# A nanobody against a YkoF-like domain

## The starting interface

The target is a putative thiamin/hydroxymethyl pyrimidine-binding YkoF domain-containing protein from unclassified Deltaproteobacteria, and the binder is a 125-residue nanobody. All structures here are models, so every effect on binding is a prediction rather than a measurement.

Target sequence: MSNREKERFGMHISAQISLYPLKQQRLSPVIEEAWRILEENSLDLQKGGMSTVVSGPAEMVFNAIQEVFMRSAEKGSLSMVVTFSNACPI

Starting nanobody: QVQLVESGGGVVQPGRSLRLSCAASGSTSGINKIGWYRQAPGKQRELVASILIRIEYINYADSVKGRFTISRDNSKNTMYLQMNSLKPEDTAVYYCYAFVITTSSPSYVDAGSYWGQGTQVTVSS

A model of the two together, with the target as the first chain:
């Protein structure tokens, strides 16, 4: 995605995402699918052991996170915690 | 609930073109994202092209940029994928995809992802 397109779709933000599959769901497949969805939305990812940080234009970040939650929820119960920041990402 | 029906797949020689169509029906007012994915045998399903409806942002996989064009006709609830300069690497089953978000209706019956049955595209000499 070009810088011009990123500027059209909102201020640059970051979001720290933690997914907690519930009951019998395995964590790794859920996290790997979430990463794939975020990458499909042309967002920059920083993959951590406890969470994933994404950054990009706000409209795209919000839409991608909503898609991650809904597609993950189709496969089983989960909880998602997201922290949004408009500060410069690390 | 949303139903998606693909058409337009086939067998073509390298360098030729195909146009895929995806007709959407049902509760289409909540569609947030539409697009095309493809899956070659033994590989994971990958994004080809998508449109974020509200902001009209179009995204393409790097492997198809400049060759494929996604478009839609709102009056017909139909999305298209024009595939030019086809290569053997484009051989796959192509799936129409819609992501639905319902924000305000007590008649909300479904949210999430909807997929078509897929249409085969084969590029070979």
């Amino acid at each position: 995605m070009s810088n011009r397109e990123k500027e059209r779709f909102g201020m640059h933000i970051s979001a720290q995402i933690s997914l907690y599959p519930l009951k019998q769901q395995r964590l790794s497949p859920v996290i790997e699918e979430a990463w794939r969805i975020l990458e499909e939305n042309s967002l920059d990812l920083q993959k951590g052991g406890m969470s994933t940080v994404v950054s990009g234009p706000a409209e795209m970040v919000f839409n991608a996170i909503q898609e991650v939650f809904m597609r993950s929820a189709e496969k089983g119960s989960l909880s998602m915690v997201v922290t949004f920041s408009n500060a410069c990402p690390i | 609930q949303v139903q998606l029906v693909e058409s337009g797949g086939g067998v073509v020689q390298p360098g030729r073109s195909l146009r895929l169509s995806c007709a959407a029906s049902g509760s289409t007012s909540g569609i947030n994202k539409i697009g095309w994915y493809r899956q070659a045998p033994g590989k994971q399903r990958e994004l080809v092209a998508s449109i974020l409806i509200r902001i009209e942002y179009i995204n393409y996989a790097d492997s198809v940029k400049g060759r494929f064009t996604i478009s839609r006709d709102n009056s017909k609830n139909t999305m298209y994928l024009q595939m030019n300069s086809l290569k053997p690497e484009d051989t796959a089953v192509y799936y129409c995809y819609a992501f639905v978000i319902t924000t305000s209706s007590p008649s909300y019956v479904d949210a999430g992802s909807y997929w078509g049955q897929g249409t085969q595209v084969t590029v070979s000499s």

Numbering runs sequentially along each chain, without an antibody scheme.

The nanobody sits on a largely helical surface. In CDR1, Asn32 hydrogen-bonds to target Asn63 and Lys33 pairs with target Glu67. CDR2 reaches the target's Phe9, Ser42, Glu59 and Met60, while CDR3 lies along its Gln66, Glu67, Met70 and Glu74. Framework Tyr37 hydrogen-bonds to target Glu40 and Arg71.

Each mutant is built from and compared with the template, the best design so far. Replacements are always in the nanobody.

## CDR2 and the CDR3 loop

Ile55 in CDR2 rests against target Phe9 and Glu59. Is Ile55Trp predicted to make the nanobody stick better? Yes, modelled binding improves, and this mutant becomes the template. Tryptophan keeps those partners and adds target Met60, probably because its broad ring covers more of this partly hydrophobic patch. Nanobody Tyr57 leaves the patch, and Lys33 gains a salt bridge to target Glu40 while nearing the like-charged Arg71.

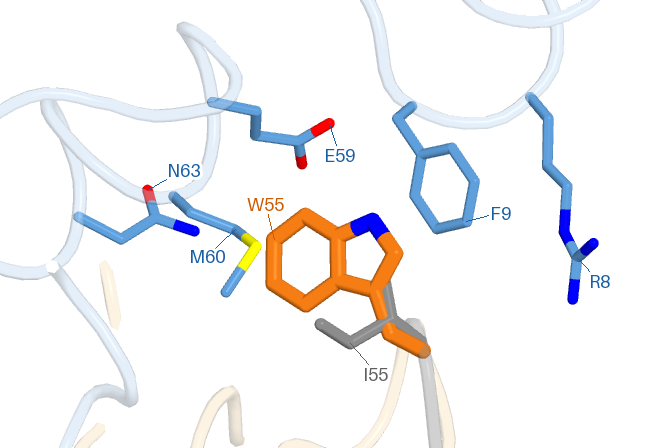
Ile55Trp near target Phe9, Glu59 and Met60, with the old binder laid onto the new pose, the old side chain gray, the new one orange and target residues blue. Here and below, any dashes link polar atoms that lie close in one sampled model; only those that persist from model to model count as bonds in the text.

Trp55 now covers that patch, while CDR3 Ser113 grazes target Arg71 and Glu74. Does Trp55Gly + Ser113Gly compromise predicted binding? Yes, severely, and the mutant cannot be placed reliably. Losing the ring is a plausible cause, although either glycine could also loosen its loop.

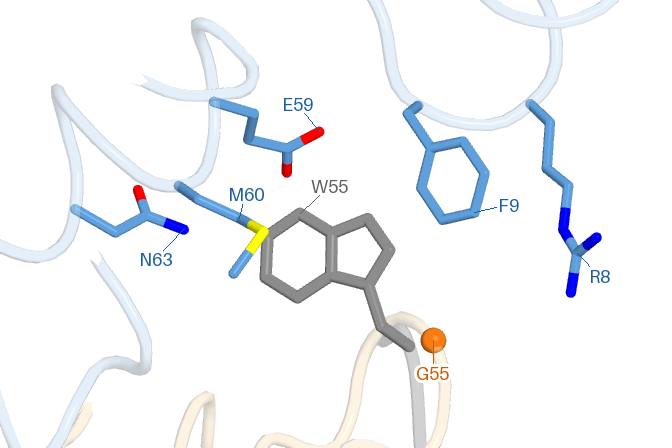
Trp55Gly laid onto the template's pose, near target Phe9, Glu59 and Met60.

Arg54 forms a salt bridge with target Glu59, Tyr57 leans on target Ser42, and Ser113 remains peripheral. Assume Arg54Ile + Tyr57Trp + Ser113Thr were introduced: is binding predicted to drop? Yes, sharply, with no dependable pose. Isoleucine cannot pair with a carboxylate and tryptophan may crowd the target's loop, but these effects cannot be separated.

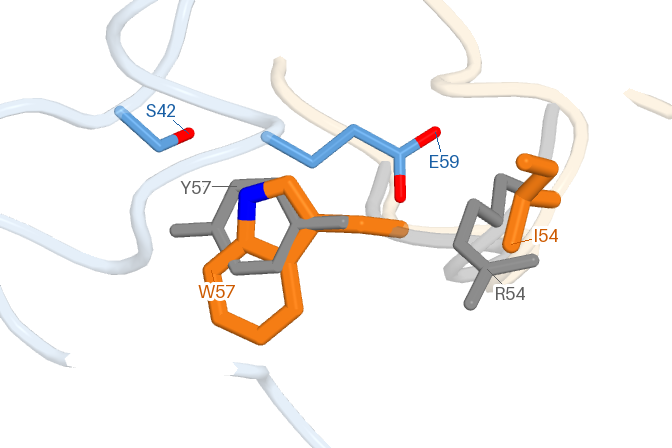
Arg54Ile and Tyr57Trp laid onto the template's pose, with target Ser42 and Glu59.

In CDR3, Phe99 lies across target Gln66, Glu67 and Met70, and Ile101 touches target Asn63 and Gln66. Would Phe99His + Ile101Tyr strengthen modelled binding? No, it is far worse, and the placement becomes uncertain. A more polar ring at 99 or extra bulk at 101 may disturb the fit against the helix.

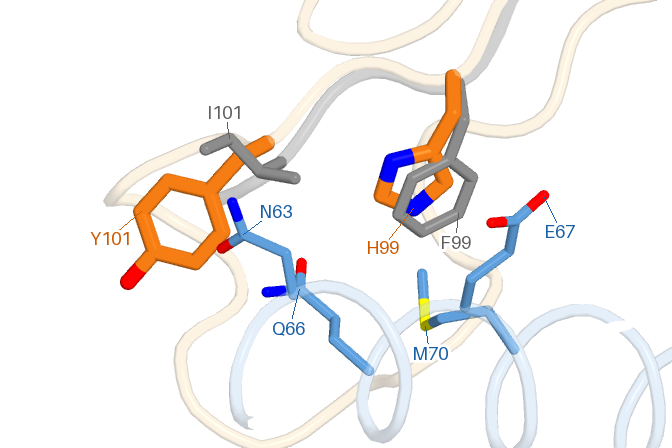
Phe99His and Ile101Tyr laid onto the template's pose, with target Asn63, Gln66, Glu67 and Met70.

Arg54 lies against target Glu59 as well as pairing with its charge. Does Arg54Lys compromise computed binding? Yes, it weakens it. Lysine retains the salt bridge but loses the close packing, even as the Trp55 backbone gains a hydrogen bond to target Arg8. With these neighbours, the slimmer side chain may fit less snugly.

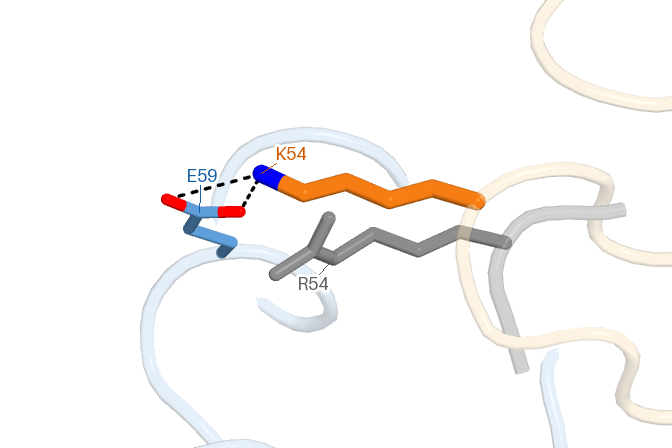
Arg54Lys beside target Glu59.

Ile101 sits against target Asn63 and Gln66. If Ile101Ser is introduced alone, is binding predicted to fall? Yes, steeply, and no convincing pose emerges. In this template, the loop may depend on isoleucine's bulk to stay seated.

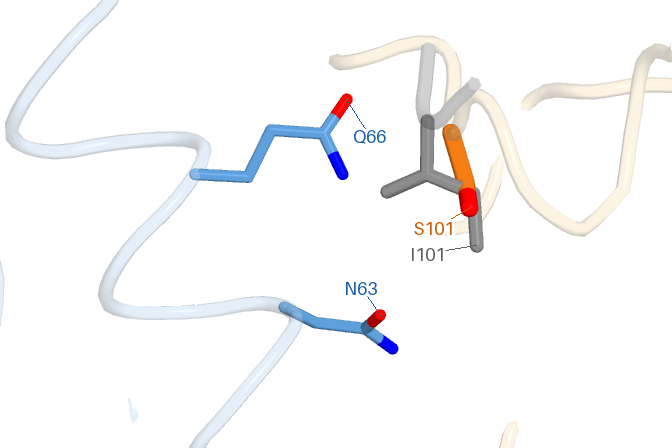
Ile101Ser laid onto the template's pose, with target Asn63 and Gln66.

Further along CDR3, Thr102 contacts target Gln66 and Gly112 skims target Met70. Should Thr102Phe + Gly112Asp give a tighter predicted complex? No, modelled binding worsens. Phe102 finds no lasting partner, and Asp112 comes near target Glu74, where like charges probably repel. CDR2 contacts also shift, with Trp55 losing target Met60 but gaining hydrogen bonds to Arg8 and Glu59.

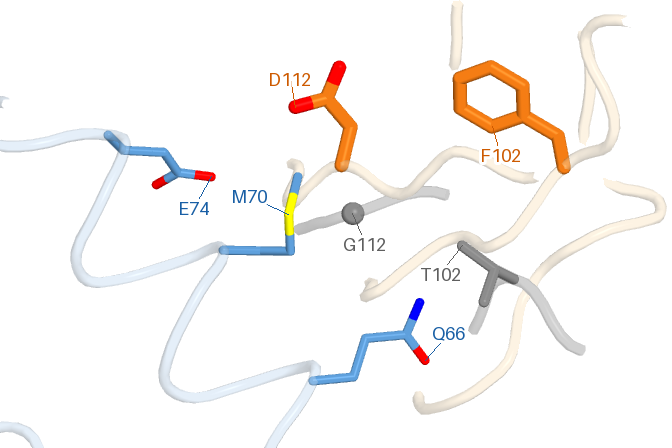
Thr102Phe and Gly112Asp, with target Gln66, Met70 and Glu74.

## Around target Glu59, Ser42 and Met70

Arg54 pairs with target Glu59, Tyr57 rests on target Ser42, and Asn59 brushes target Glu39 and Glu40. Does Arg54Lys + Tyr57Asn + Asn59Ser harm predicted binding? No, it is an improvement, and this becomes the template. Lys54 now has both the salt bridge and close packing, while Asn57 and Ser59 make only light contact. Since lysine alone did worse, the smaller neighbours may let CDR2 settle differently, though their individual roles are unresolved.

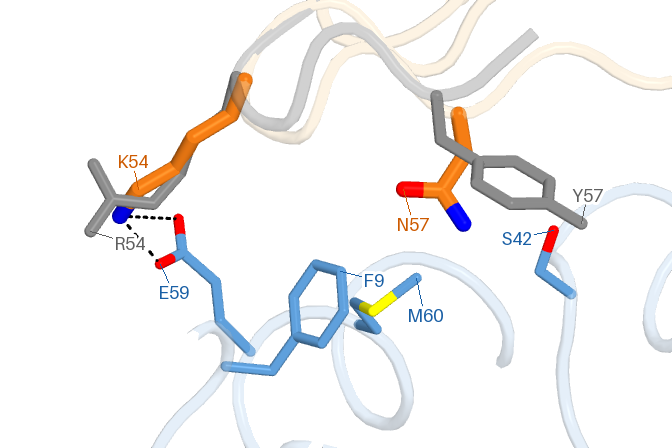
Arg54Lys and Tyr57Asn, with target Phe9, Ser42, Glu59 and Met60.

Phe99 still spans target Gln66, Glu67 and Met70. Suppose Phe99Tyr were made: is binding expected to drop? Yes, greatly, leaving no trustworthy pose. Only a hydroxyl is added, which suggests that the site lacks room or a hydrogen-bond partner for it.

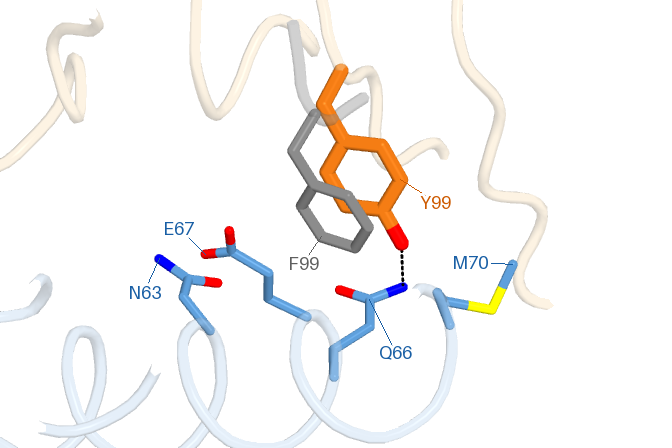
Phe99Tyr, with target Asn63, Gln66, Glu67 and Met70.

CDR2 Ser50 just reaches target Glu40, and Lys54 pairs with target Glu59. Is Ser50His + Lys54Ser predicted to bind better? No, it fares far worse. His50 presses against Glu40 and hydrogen-bonds to its backbone, but Ser54 only grazes target Arg8. Nanobody Lys33 also loses its salt bridge to Glu40, and Asn32 its hydrogen bond to target Asn63. The lost charge pairs probably outweigh the gains.

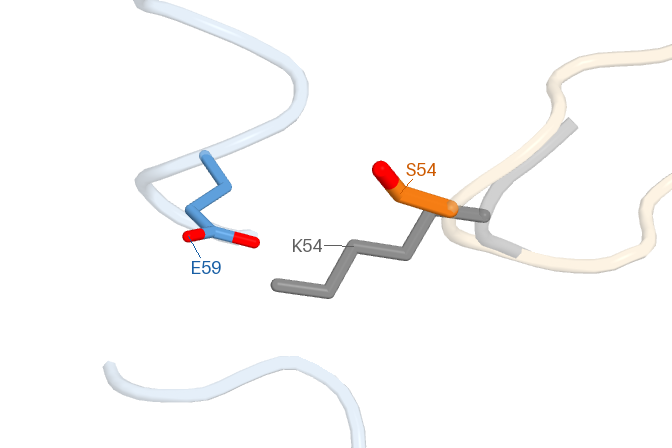
Lys54Ser near target Glu59.

Trp55 covers target Phe9, Glu59 and Met60, whereas CDR3 Ser104 has no consistent partner. Does Trp55Ile + Ser104Tyr compromise modelled binding? Yes, heavily, and the pose becomes unreliable. This agrees with the earlier preference for tryptophan, but the starting design did dock with isoleucine, so Tyr104 or the altered CDR2 may contribute.

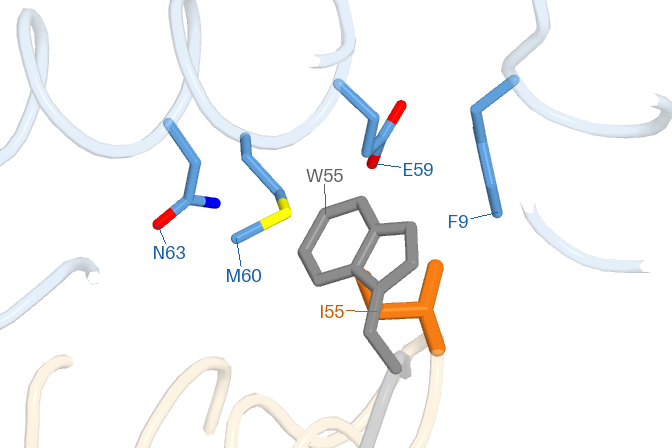
Trp55Ile, with target Phe9, Glu59, Met60 and Asn63.

Lys54 and Trp55 both contact target Glu59, with the ring extending to Phe9 and Met60. With Lys54Arg + Trp55Leu, is binding predicted to decline? Yes, drastically, with no credible placement. Arginine served in earlier templates, so suspicion falls on leucine's smaller surface, although it is not tested alone.

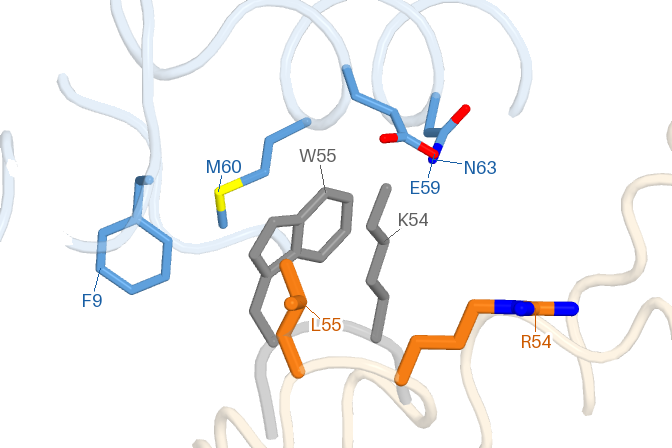
Lys54Arg and Trp55Leu laid onto the template's pose, with target Phe9, Glu59, Met60 and Asn63.

## Along the target surface from Asn63 to Glu74

CDR1 Asn32 hydrogen-bonds to target Asn63, and Ser113 hardly reaches target Arg71 and Glu74. Does Asn32Ser + Ser113Leu help the nanobody stick in the model? Yes, predicted binding improves, giving a new template. Ser32 gives up the hydrogen bond, but Leu113 nestles against target Met70, Arg71 and Glu74, and Ser59 bonds to the backbone of target Glu40. Leucine plausibly suits methionine and the carbon stems of the charged residues, though the gain belongs to the pair.

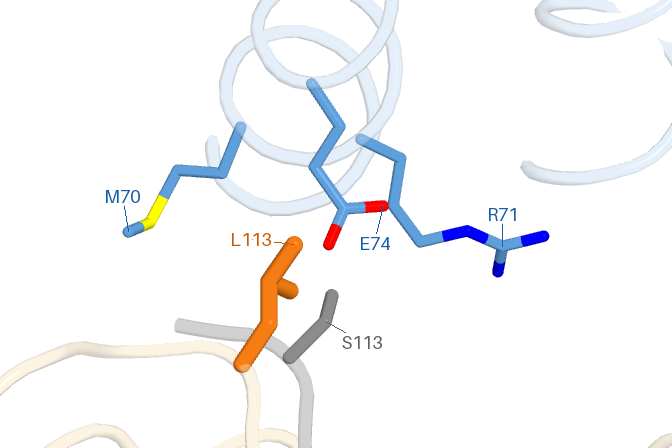
Ser113Leu, with target Met70, Arg71 and Glu74.

In this template, Ile101 touches target Asn63 and Thr102 has no persistent contact. Does Ile101Ser + Thr102Ser compromise computed binding? No, it improves it, and both serines are carried forward. Ser101 hydrogen-bonds to Asn63, while Ser102 bonds to target Gln66 through backbone and side chain. Framework Arg45 also gains a salt bridge to target Glu74. Small hydroxyl groups seem to suit these amides, but Ile101Ser alone was very unfavorable earlier, so its value apparently depends on Ser102 or the intervening replacements.

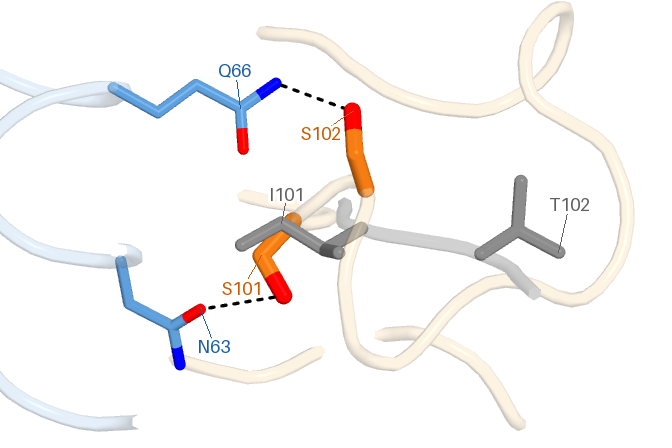
Ile101Ser and Thr102Ser, with target Asn63 and Gln66.

In CDR3, Tyr97 hydrogen-bonds to target Glu67 and lies against Arg71, Thr103 bonds to target Asn63, and Ala111 skims target Gln66 and Met70. Assume Tyr97Arg + Thr103Ser + Ala111Arg were introduced: is binding predicted to drop? Yes, by a wide margin, and no firm pose is found. Arg97 would replace a well-seated ring with positive charge near target Arg71, which may be unfavorable, but the other replacements could matter too.

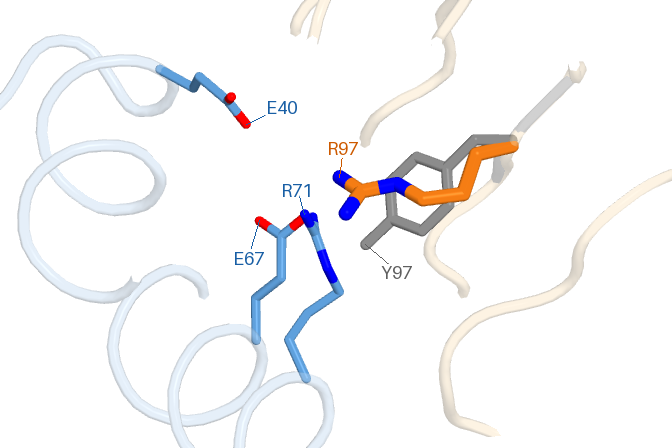
Tyr97Arg laid onto the template's pose, with target Glu40, Glu67 and Arg71.

Ser59 lightly touches target Glu40, while Ser101 and Ser102 bond to target Asn63 and Gln66. Is Ser59Asp + Ser101Gly + Ser102Thr expected to bind more tightly? No, predicted binding weakens. Thr102 preserves the bonds to Gln66, but Gly101 loses the one to Asn63, and nanobody Arg45 loses its salt bridge. Asp59 sits near the acidic target residues Glu39 and Glu40, so repulsion may add to the cost.

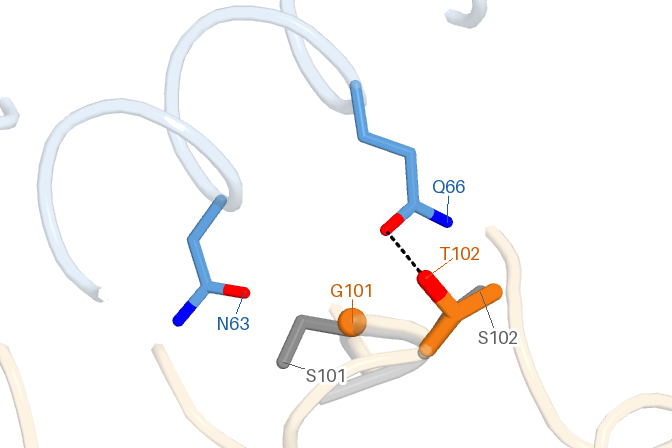
Ser101Gly and Ser102Thr, with target Asn63 and Gln66.

## The resulting complex

The best design carries Asn32Ser + Arg54Lys + Ile55Trp + Tyr57Asn + Asn59Ser + Ile101Ser + Thr102Ser + Ser113Leu. It is predicted to bind far better than the start, with a confidently modelled interface.

Final nanobody: QVQLVESGGGVVQPGRSLRLSCAASGSTSGISKIGWYRQAPGKQRELVASILIKWENISYADSVKGRFTISRDNSKNTMYLQMNSLKPEDTAVYYCYAFVSSTSSPSYVDAGLYWGQGTQVTVSS

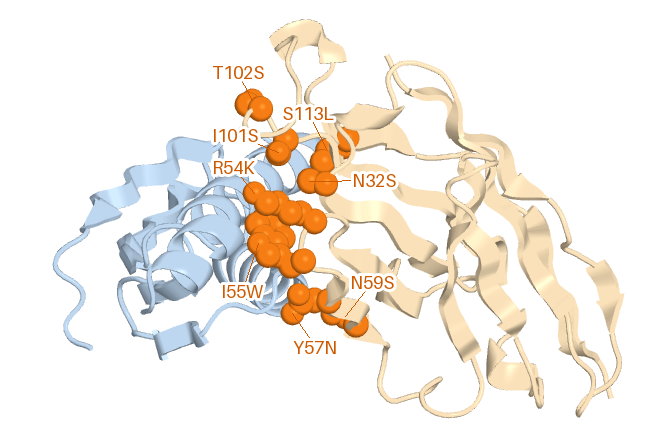
The whole final complex, with the target pale blue, the binder pale orange and side chains that differ from the start as orange spheres.

## What this target wants

In CDR2, the predictions favor tryptophan at 55 over target Phe9 and Met60, and a positive residue at 54 facing target Glu59. Lysine is favored there when accompanied by Asn57 and Ser59.

In CDR3, they favor phenylalanine at 99, leucine at 113 against target Met70, and, in the final setting, serines at 101 and 102 for target Asn63 and Gln66. Nanobody Lys33, Tyr37 and Tyr97, retained throughout the templates, engage the charged cluster of target Glu40, Glu67 and Arg71.

The clearest thing to avoid is a hydroxyl on the ring at 99. Combined replacements also argue, less directly, against shrinking 55, removing the charge at 54, putting arginine at 97, or placing acids near target Glu40 and Glu74. At 54 and 101, the same replacement can accompany a predicted loss or gain, so judge each together with its neighbours.